The target was thioredoxin from Bacillales.

Target sequence: MQEYVELTELLTDIEGHPLSLLFIKTANCGVCDVTYVRTVELLKQYPQVKSMVASMEKMPNLSGEFLVFTAPAILLFMDGKEVFRQARFVSFDKLENVLKLTVDAT

Starting nanobody, numbered sequentially along its chain: QVQLQESGGGLVQPGGSLRLSCAASGFTLFLAAMSWVRQAPGEGREWVSDINHNGKIKFYADSVKGRFTIARDNVKNTLYLLMDSLKSDDTAVYYCARPKFGIIEGGLDELDHWGQGTQVTVSS

This is the structural model for those sequences.
């Protein structure tokens, strides 16, 4: 995934891609690390999705922009508009269901 | 002020069909994902279906998949649930609801606004 540290660049790339996924993490988060690896493996099947990662401590305005207050969080955007999110507990079955439909719709 | 008002419920025989409507006001429907939720007498709330803001993504609970269709008319600011092949187990109050962010896939705690509901009764 491409890492972002500036909110403006992150927002520009969300708007600039038909499908994008934002992974939000924090430091010292074992669940984030495990979830990150599994998300990367899943996204190998969906190369159309622009994959992005951001850290709450490296980007302090991230939480206010996306209304995300727990990690890990996964947000999916279609044409710059959020269509799905999960925070804290990620169901990869639900995530893959949405990924299949968003890819088929583009 | 956000308001959601369901209509189109009623009494129907098993195998019958109904179309539920949800009129939205106080927000622009095409900017929001929407959900249908039902509650049978004495039961908890059960998620039925989701639709995203532009209608390209639709999800259904396994119990209604293939029988129910969610649809939206953004010009009329109205959400629909087309119910076919109705069963007695479909008897419930049906609510339209607005998610906080997007598709919920059964996560009822993600809903921030609810309609008052419309009764659907399936009996012979």
């Amino acid at each position: 995934m491409q890492e972002y540290v500036e909110l403006t660049e992150l927002l520009t790339d969300i708007e600039g891609h038909p499908l994008s996924l934002l992974f939000i993490k924090t430091a010292n988060c074992g669940v984030c690390d495990v979830t990150y690896v599994r998300t990367v493996e899943l996204l190998k099947q969906y190369p159309q999705v622009k994959s992005m990662v951001a850290s709450m401590e490296k980007m302090p305005n991230l939480s206010g922009e996306f209304l995300v207050f727990t990690a890990p969080a996964i947000l999916l955007f279609m044409d710059g508009k959020e269509v799905f999110r999960q925070a804290r507990f990620v169901s990869f079955d639900k995530l893959e269901n949405v990924l299949k439909l968003t890819v088929d719709a583009t | 002020q956000v308001q959601l008002q369901e209509s189109g419920g009623g009494l129907v025989q098993p195998g019958g069909s109904l179309r539920l409507s949800c009129a939205a006001s106080g927000f622009t429907l095409f900017l929001a994902a929407m959900s249908w939720v039902r509650q049978a007498p004495g039961e908890g709330r059960e998620w039925v279906s989701d639709i995203n803001h532009n209608g390209k993504i639709k999800f259904y609970a396994d119990s209604v998949k293939g029988r129910f269709t969610i649809a939206r008319d953004n010009v009329k600011n109205t959400l629909y649930l087309l119910m076919d092949s109705l069963k007695s187990d479909d008897t419930a109050v049906y609510y339209c609801a607005r998610p906080k962010f997007g598709i919920i896939e059964g996560g009822l705690d993600e809903l921030d606004h609810w309609g008052q509901g419309t009764q659907v009764t399936v009996s012979s």

All structures and binding effects described here were predicted by computer, and none should be taken as an experimental result.

The first mutant paired F101G with E105G, and its computed binding was far weaker than that of the starting design. In the binder's CDR3 loop, F101 had rested against target L67 and R85, while E105 had packed against target K94 and shared a backbone hydrogen bond with it. With both side chains gone, no reliable bound structure emerged. Glycine removes packing surface and loosens a loop, and either effect could have contributed.

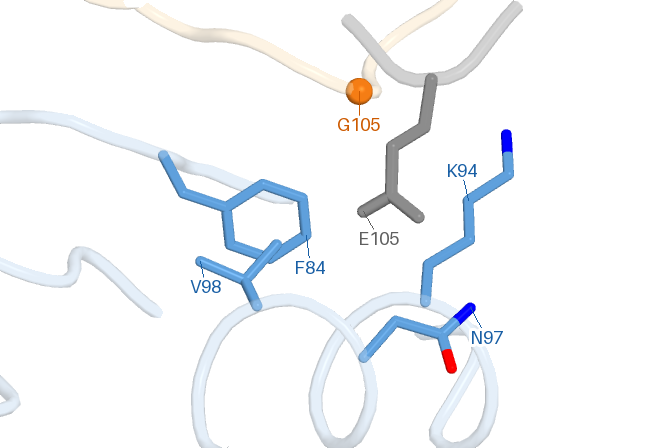
E105G overlaid on the earlier pose near target F84, K94, N97 and V98, with the old side chain in gray, the new residue in orange and target residues in blue. The close-ups each come from a single predicted structure, whose polar contacts are dashed; the text counts only contacts that most of the models share.

With L31F and N52H, the binder was predicted to hold the target far less tightly. L31, in CDR1, had made a backbone hydrogen bond to target K81, and N52, in CDR2, had only grazed target M78 and V83. The mutant could not be placed with confidence, so crowding by the larger rings remained only a guess.

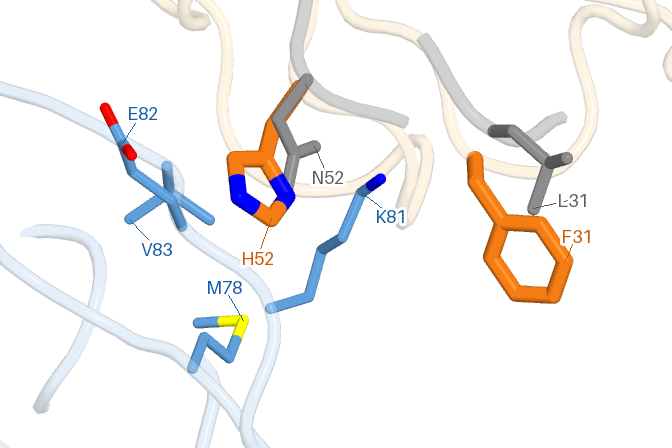
L31F and N52H superimposed on the earlier pose beside target M78, K81, E82 and V83.

Carrying I57L and F101W, the binder formed a modelled interaction that roughly matched that of the running best, still the starting design. Leucine kept the contacts of CDR2 residue I57 with target M78, L101 and T102 and added V83. Tryptophan lay against target L67 and R85 as phenylalanine had. Keeping one position aliphatic and the other aromatic seemed to be tolerated, but neither swap was carried forward.

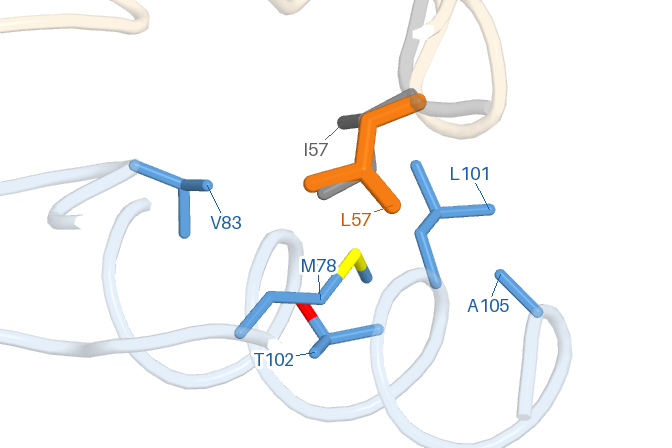
I57L among target M78, V83, L101, T102 and A105.

The H53W and G107D mutant was predicted to bind more tightly than the running best, and took its place. In CDR2, tryptophan packed against target K81 as histidine had. In CDR3, G107 had brushed target K94, whereas aspartate made no lasting contact. A broad indole ring can cover more of a lysine's hydrocarbon stem, a plausible source of the gain, though neither swap was tested alone.

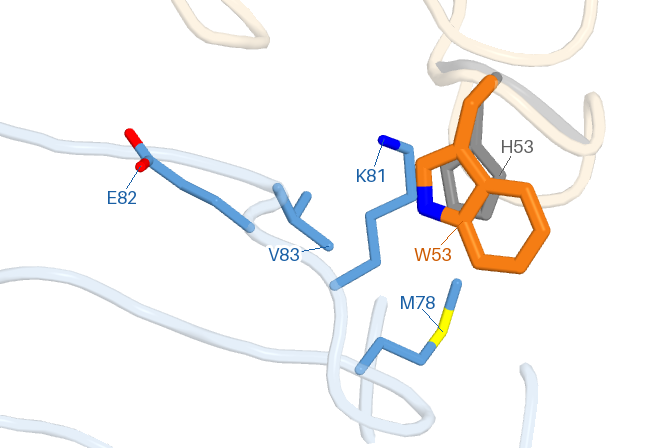
H53W beside target K81, with M78, E82 and V83.

After I57P and E105Q, the predicted affinity was far lower, and no dependable pose was found. Binder I57 had sat on a largely nonpolar patch joining target strand residues M78 and V83 to helix residues L101 and T102. Proline may have covered it poorly or bent CDR2, while glutamine removed a negative charge near target K94.

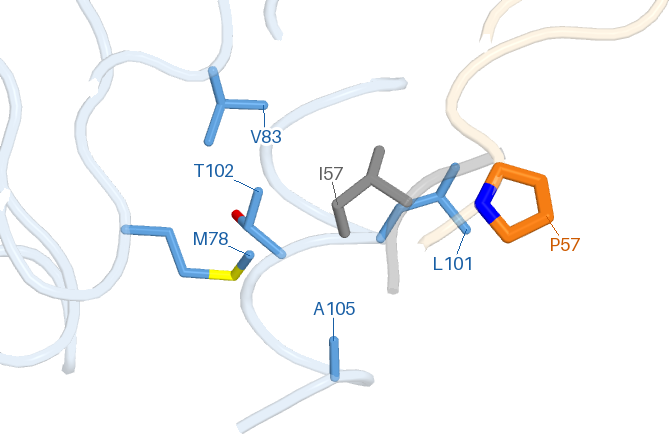
I57P overlaid on the earlier pose against target M78, V83, L101 and T102.

The single swap I103M amounted to a predicted setback. In CDR3, I103 had formed a backbone-to-backbone hydrogen bond with target V83 and packed against V83 and F84. Methionine kept the bond but lost the packing, and binder I57 also lost its contact with target L101. This suggested that side-chain shape mattered here, with branched isoleucine fitting the strand better than flexible methionine.

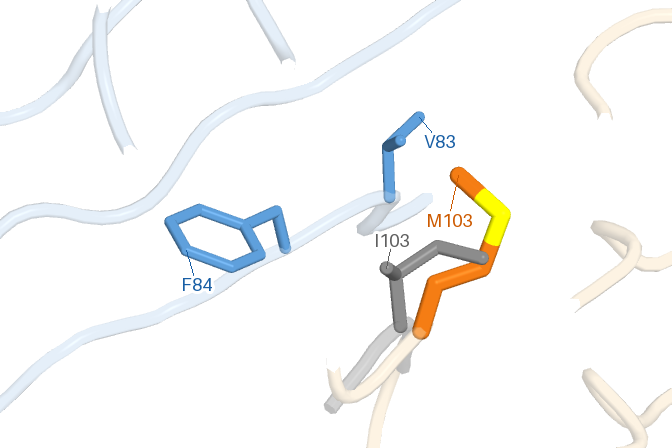
I103M next to target V83 and F84.

For W53Y with E105G, the computed result was far weaker binding. Tyrosine only skimmed target K81, where tryptophan had packed, and glycine retained nothing steady of the glutamate's hold on target K94. The binder had loosened its grip on both lysines at once, so the loss could not be assigned to either swap.

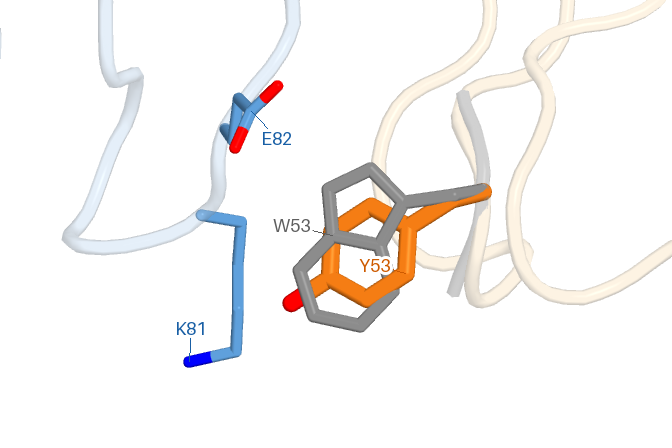
W53Y near target K81 and E82, with the old binder overlaid on the new pose.

With I57Y and F59L, the modelled binder appeared to bind far less tightly. I57 had occupied the patch around target M78 and L101, and its CDR2 neighbour F59 had lain along target helix residues N97, V98 and L101. No convincing pose was obtained. Tyrosine may have been too bulky for a site that had accepted leucine, but the swap at position 59 could also have contributed.

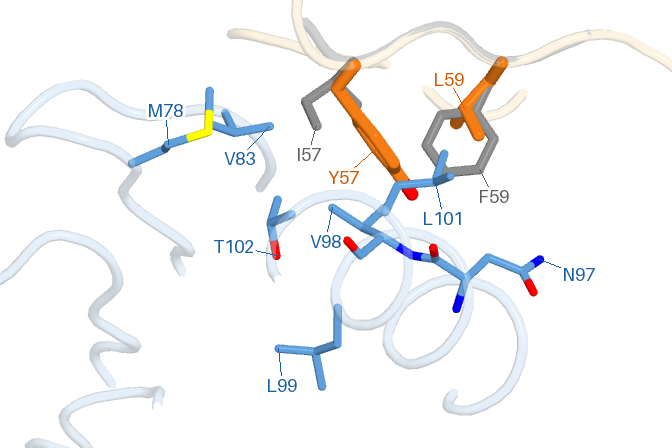
I57Y and F59L superimposed on the earlier pose near target M78, V83, N97, V98 and L101.

Carrying F101M and E105A, the binder formed a predicted interaction far weaker than that of the running best, and its position on the target became uncertain. Methionine lacked the flat ring that had met target L67 and R85, and alanine lacked the length and charge of glutamate beside target K94. Neither replacement was glycine, which suggested that these CDR3 side chains mattered for more than loop stiffness.

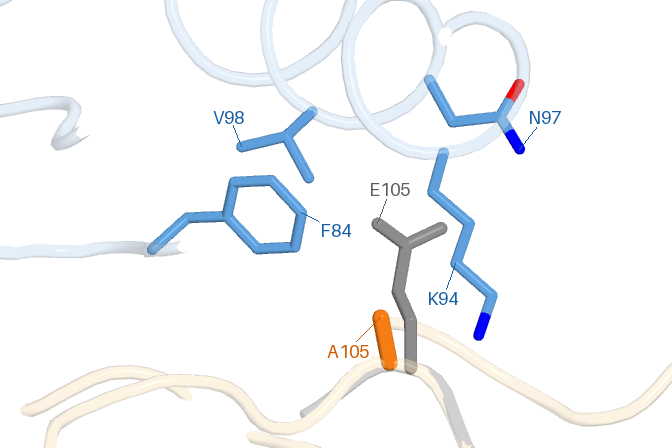
E105A overlaid on the earlier pose beside target F84, K94, N97 and V98.

The L31D mutant was computed to bind more tightly than the running best, and the swap was kept. Aspartate made the same backbone hydrogen bond to target K81 as leucine, so the contacts did not explain the gain. One reasonable inference was that a negative charge suited the neighbourhood of this lysine better than a greasy side chain did.

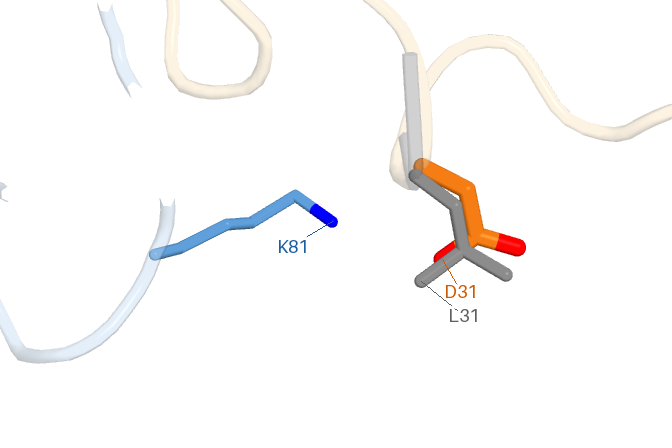
L31D beside target K81.

After K58V and I103F, the expected affinity was far lower. Binder position 58 only grazed target L101, whether as lysine or valine. F103 preserved the backbone bond to target V83 and the packing on V83 and V98, but lost F84, while binder I57 newly reached target A105. The ring may have fitted poorly between strand and helix, echoing methionine's loss of F84, although a cost from K58V could not be excluded.

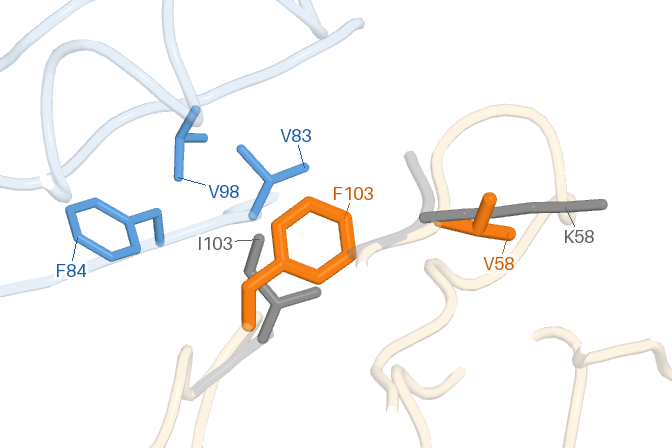
I103F and K58V with target V83, F84 and V98.

Together, F30S and F59T amounted to a large predicted improvement and gave the new running best. Position 30, in CDR1, had no stable target contact before or after. Threonine only brushed target N97 and L101, giving up the packing of F59 on the helix, yet binder E105 gained packing against target F84. A smaller residue at 59 may have let CDR3 settle more closely, but the contacts did not fully explain so large a gain or show which swap supplied it.

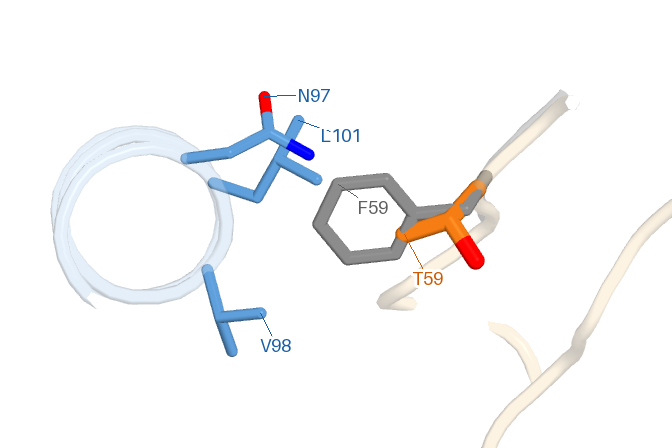
F59T facing target N97, V98 and L101.

For W53D with G102N, computed binding was far weaker. Aspartate hardly reached target K81 despite its opposite charge, and binder D31 lost its backbone bond to that lysine. N102, like glycine, only skimmed target E82 and V83, but the backbone pairing with V83 passed from binder I103 to I104. I103 gained contacts with target E82 and R85, and binder I57 lost V83. CDR3 seemed to have slipped along the strand, and charge at position 53 had not replaced the ring's packing.

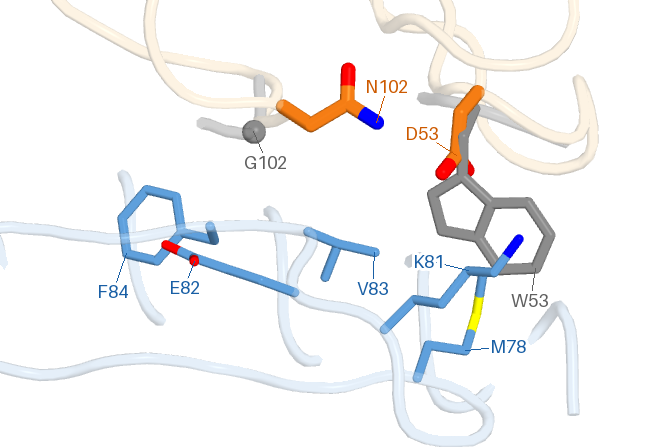
W53D and G102N beside target K81, E82, V83 and F84.

With N54K and E105S, the binder was predicted to bind far less tightly, with no trustworthy pose. N54, in CDR2, had made only glancing contact with target M78. E105 had by then been packing against target F84, K94 and V98, with a backbone hydrogen bond to K94 and a hydrogen bond to N97. Serine was probably too short to span that site, though the added lysine may also have hurt.

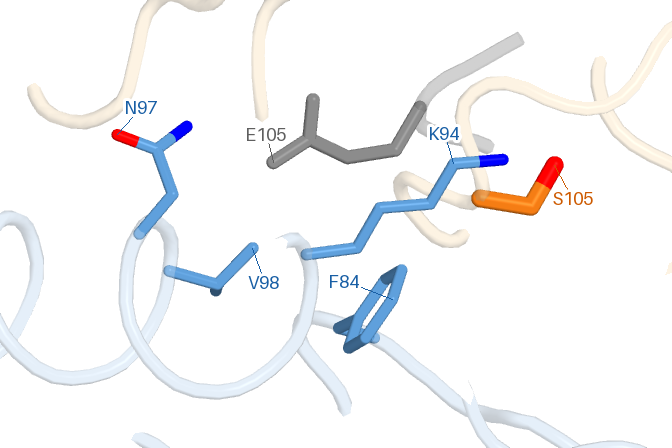
E105S superimposed on the earlier pose among target F84, K94, N97 and V98.

Carrying G102H and E105Y, the binder formed a modelled interaction far weaker than that of the running best. Histidine packed along target E82, V83, F84 and R85, where glycine had scarcely touched, and tyrosine kept the glutamate's partners and hydrogen bonds. Binder K56 gained target A105, while binder I103 lost target V98. These plentiful contacts did not explain the decline. Possible causes included the missing charge near target K94 and a shift of I103 away from the helix.

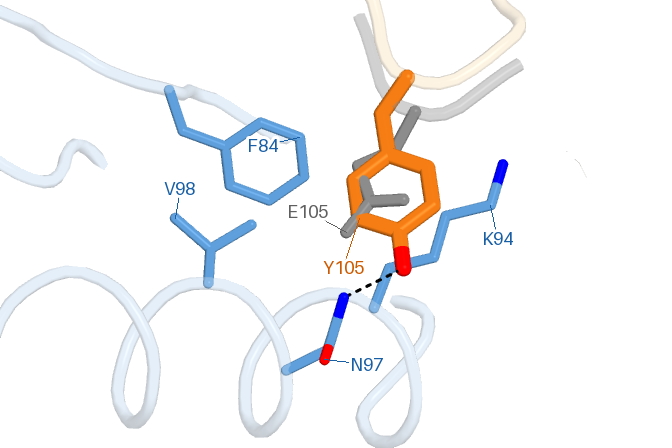
E105Y among target F84, K94, N97 and V98.

The F101V mutant was predicted to bind far less tightly than the running best. Valine lost the packing against target L67 and R85 and met target E82 instead. Made alone, this swap gave direct evidence for the importance of binder position 101. An aromatic ring can lie against both a leucine and an arginine's flat guanidinium group, and valine presumably lacked the reach.

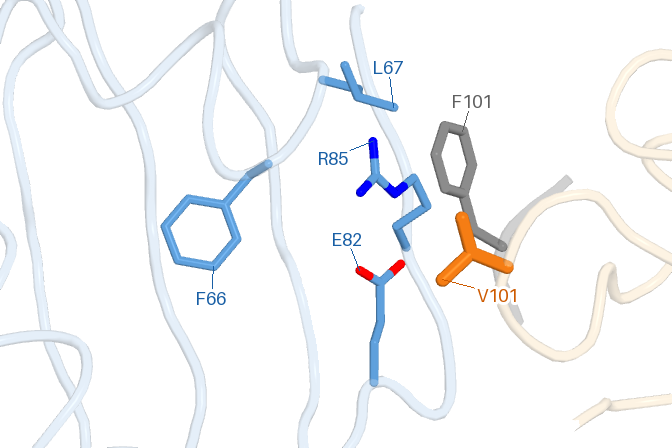
F101V with target F66, L67, E82 and R85.

After T59F and I103P, the computed affinity was far lower. Proline, which has no backbone amide hydrogen to donate, lost the hydrogen bond with target V83 and packed on that residue alone. The restored F59 met target V98 and L101, and binder F101 gained target E82, but binder I57 lost V83 and binder E105 lost F84 and V98. Broken strand pairing was a likely cause, perhaps compounded by the returning bulk at position 59.

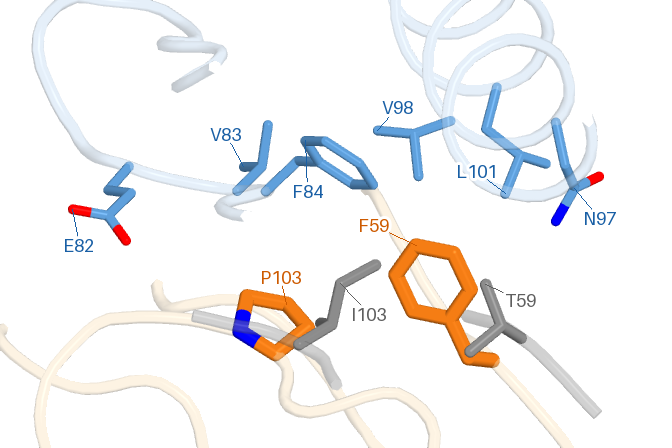
I103P and T59F near target V83, F84, V98 and L101.

The best design overall carried F30S, L31D, H53W, F59T and G107D. It was predicted to bind far more tightly than the start, with a confidently modelled interface.

Final sequence: QVQLQESGGGLVQPGGSLRLSCAASGFTLSDAAMSWVRQAPGEGREWVSDINWNGKIKTYADSVKGRFTIARDNVKNTLYLLMDSLKSDDTAVYYCARPKFGIIEGDLDELDHWGQGTQVTVSS

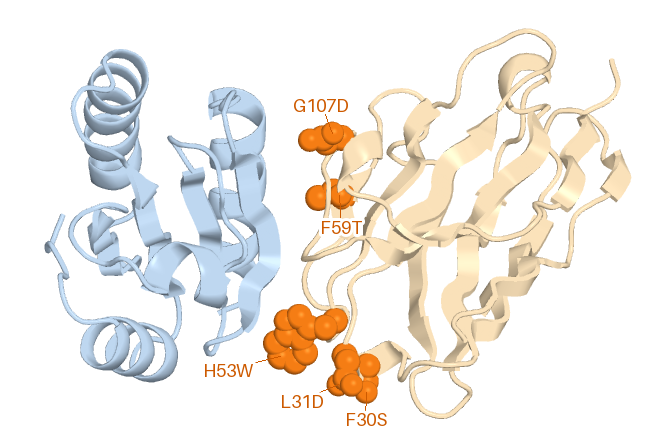
The whole final complex, with the target in pale blue, the binder in pale orange and side chains that differ from the start as orange spheres.

The predictions favored a binder whose CDR3 paired with the target strand at V83 while reaching the neighbouring helix. Binder position 103 did best with isoleucine, which combined that backbone bond with packing on target V83, F84 and V98. Binder position 101 favored an aromatic ring against target L67 and R85. At 105, glutamate bridged target F84, K94, N97 and V98, and every mutant replacing it fared far worse, though each also carried another swap.

Around this core, the models favored a branched aliphatic residue at binder position 57 for target M78, V83, L101 and T102, with binder K56 also resting on M78. Target K81 was best served by tryptophan at 53 and aspartate at 31. Small polar residues at binder positions 30 and 59 were favored as a pair.

The clearest swaps to avoid were F101V and I103M, each tested alone. Paired swaps also cautioned against proline at 57 or 103, bulky rings at those positions, and replacing binder G102. Throughout, preserving the fit of the core appeared to matter more than adding contacts.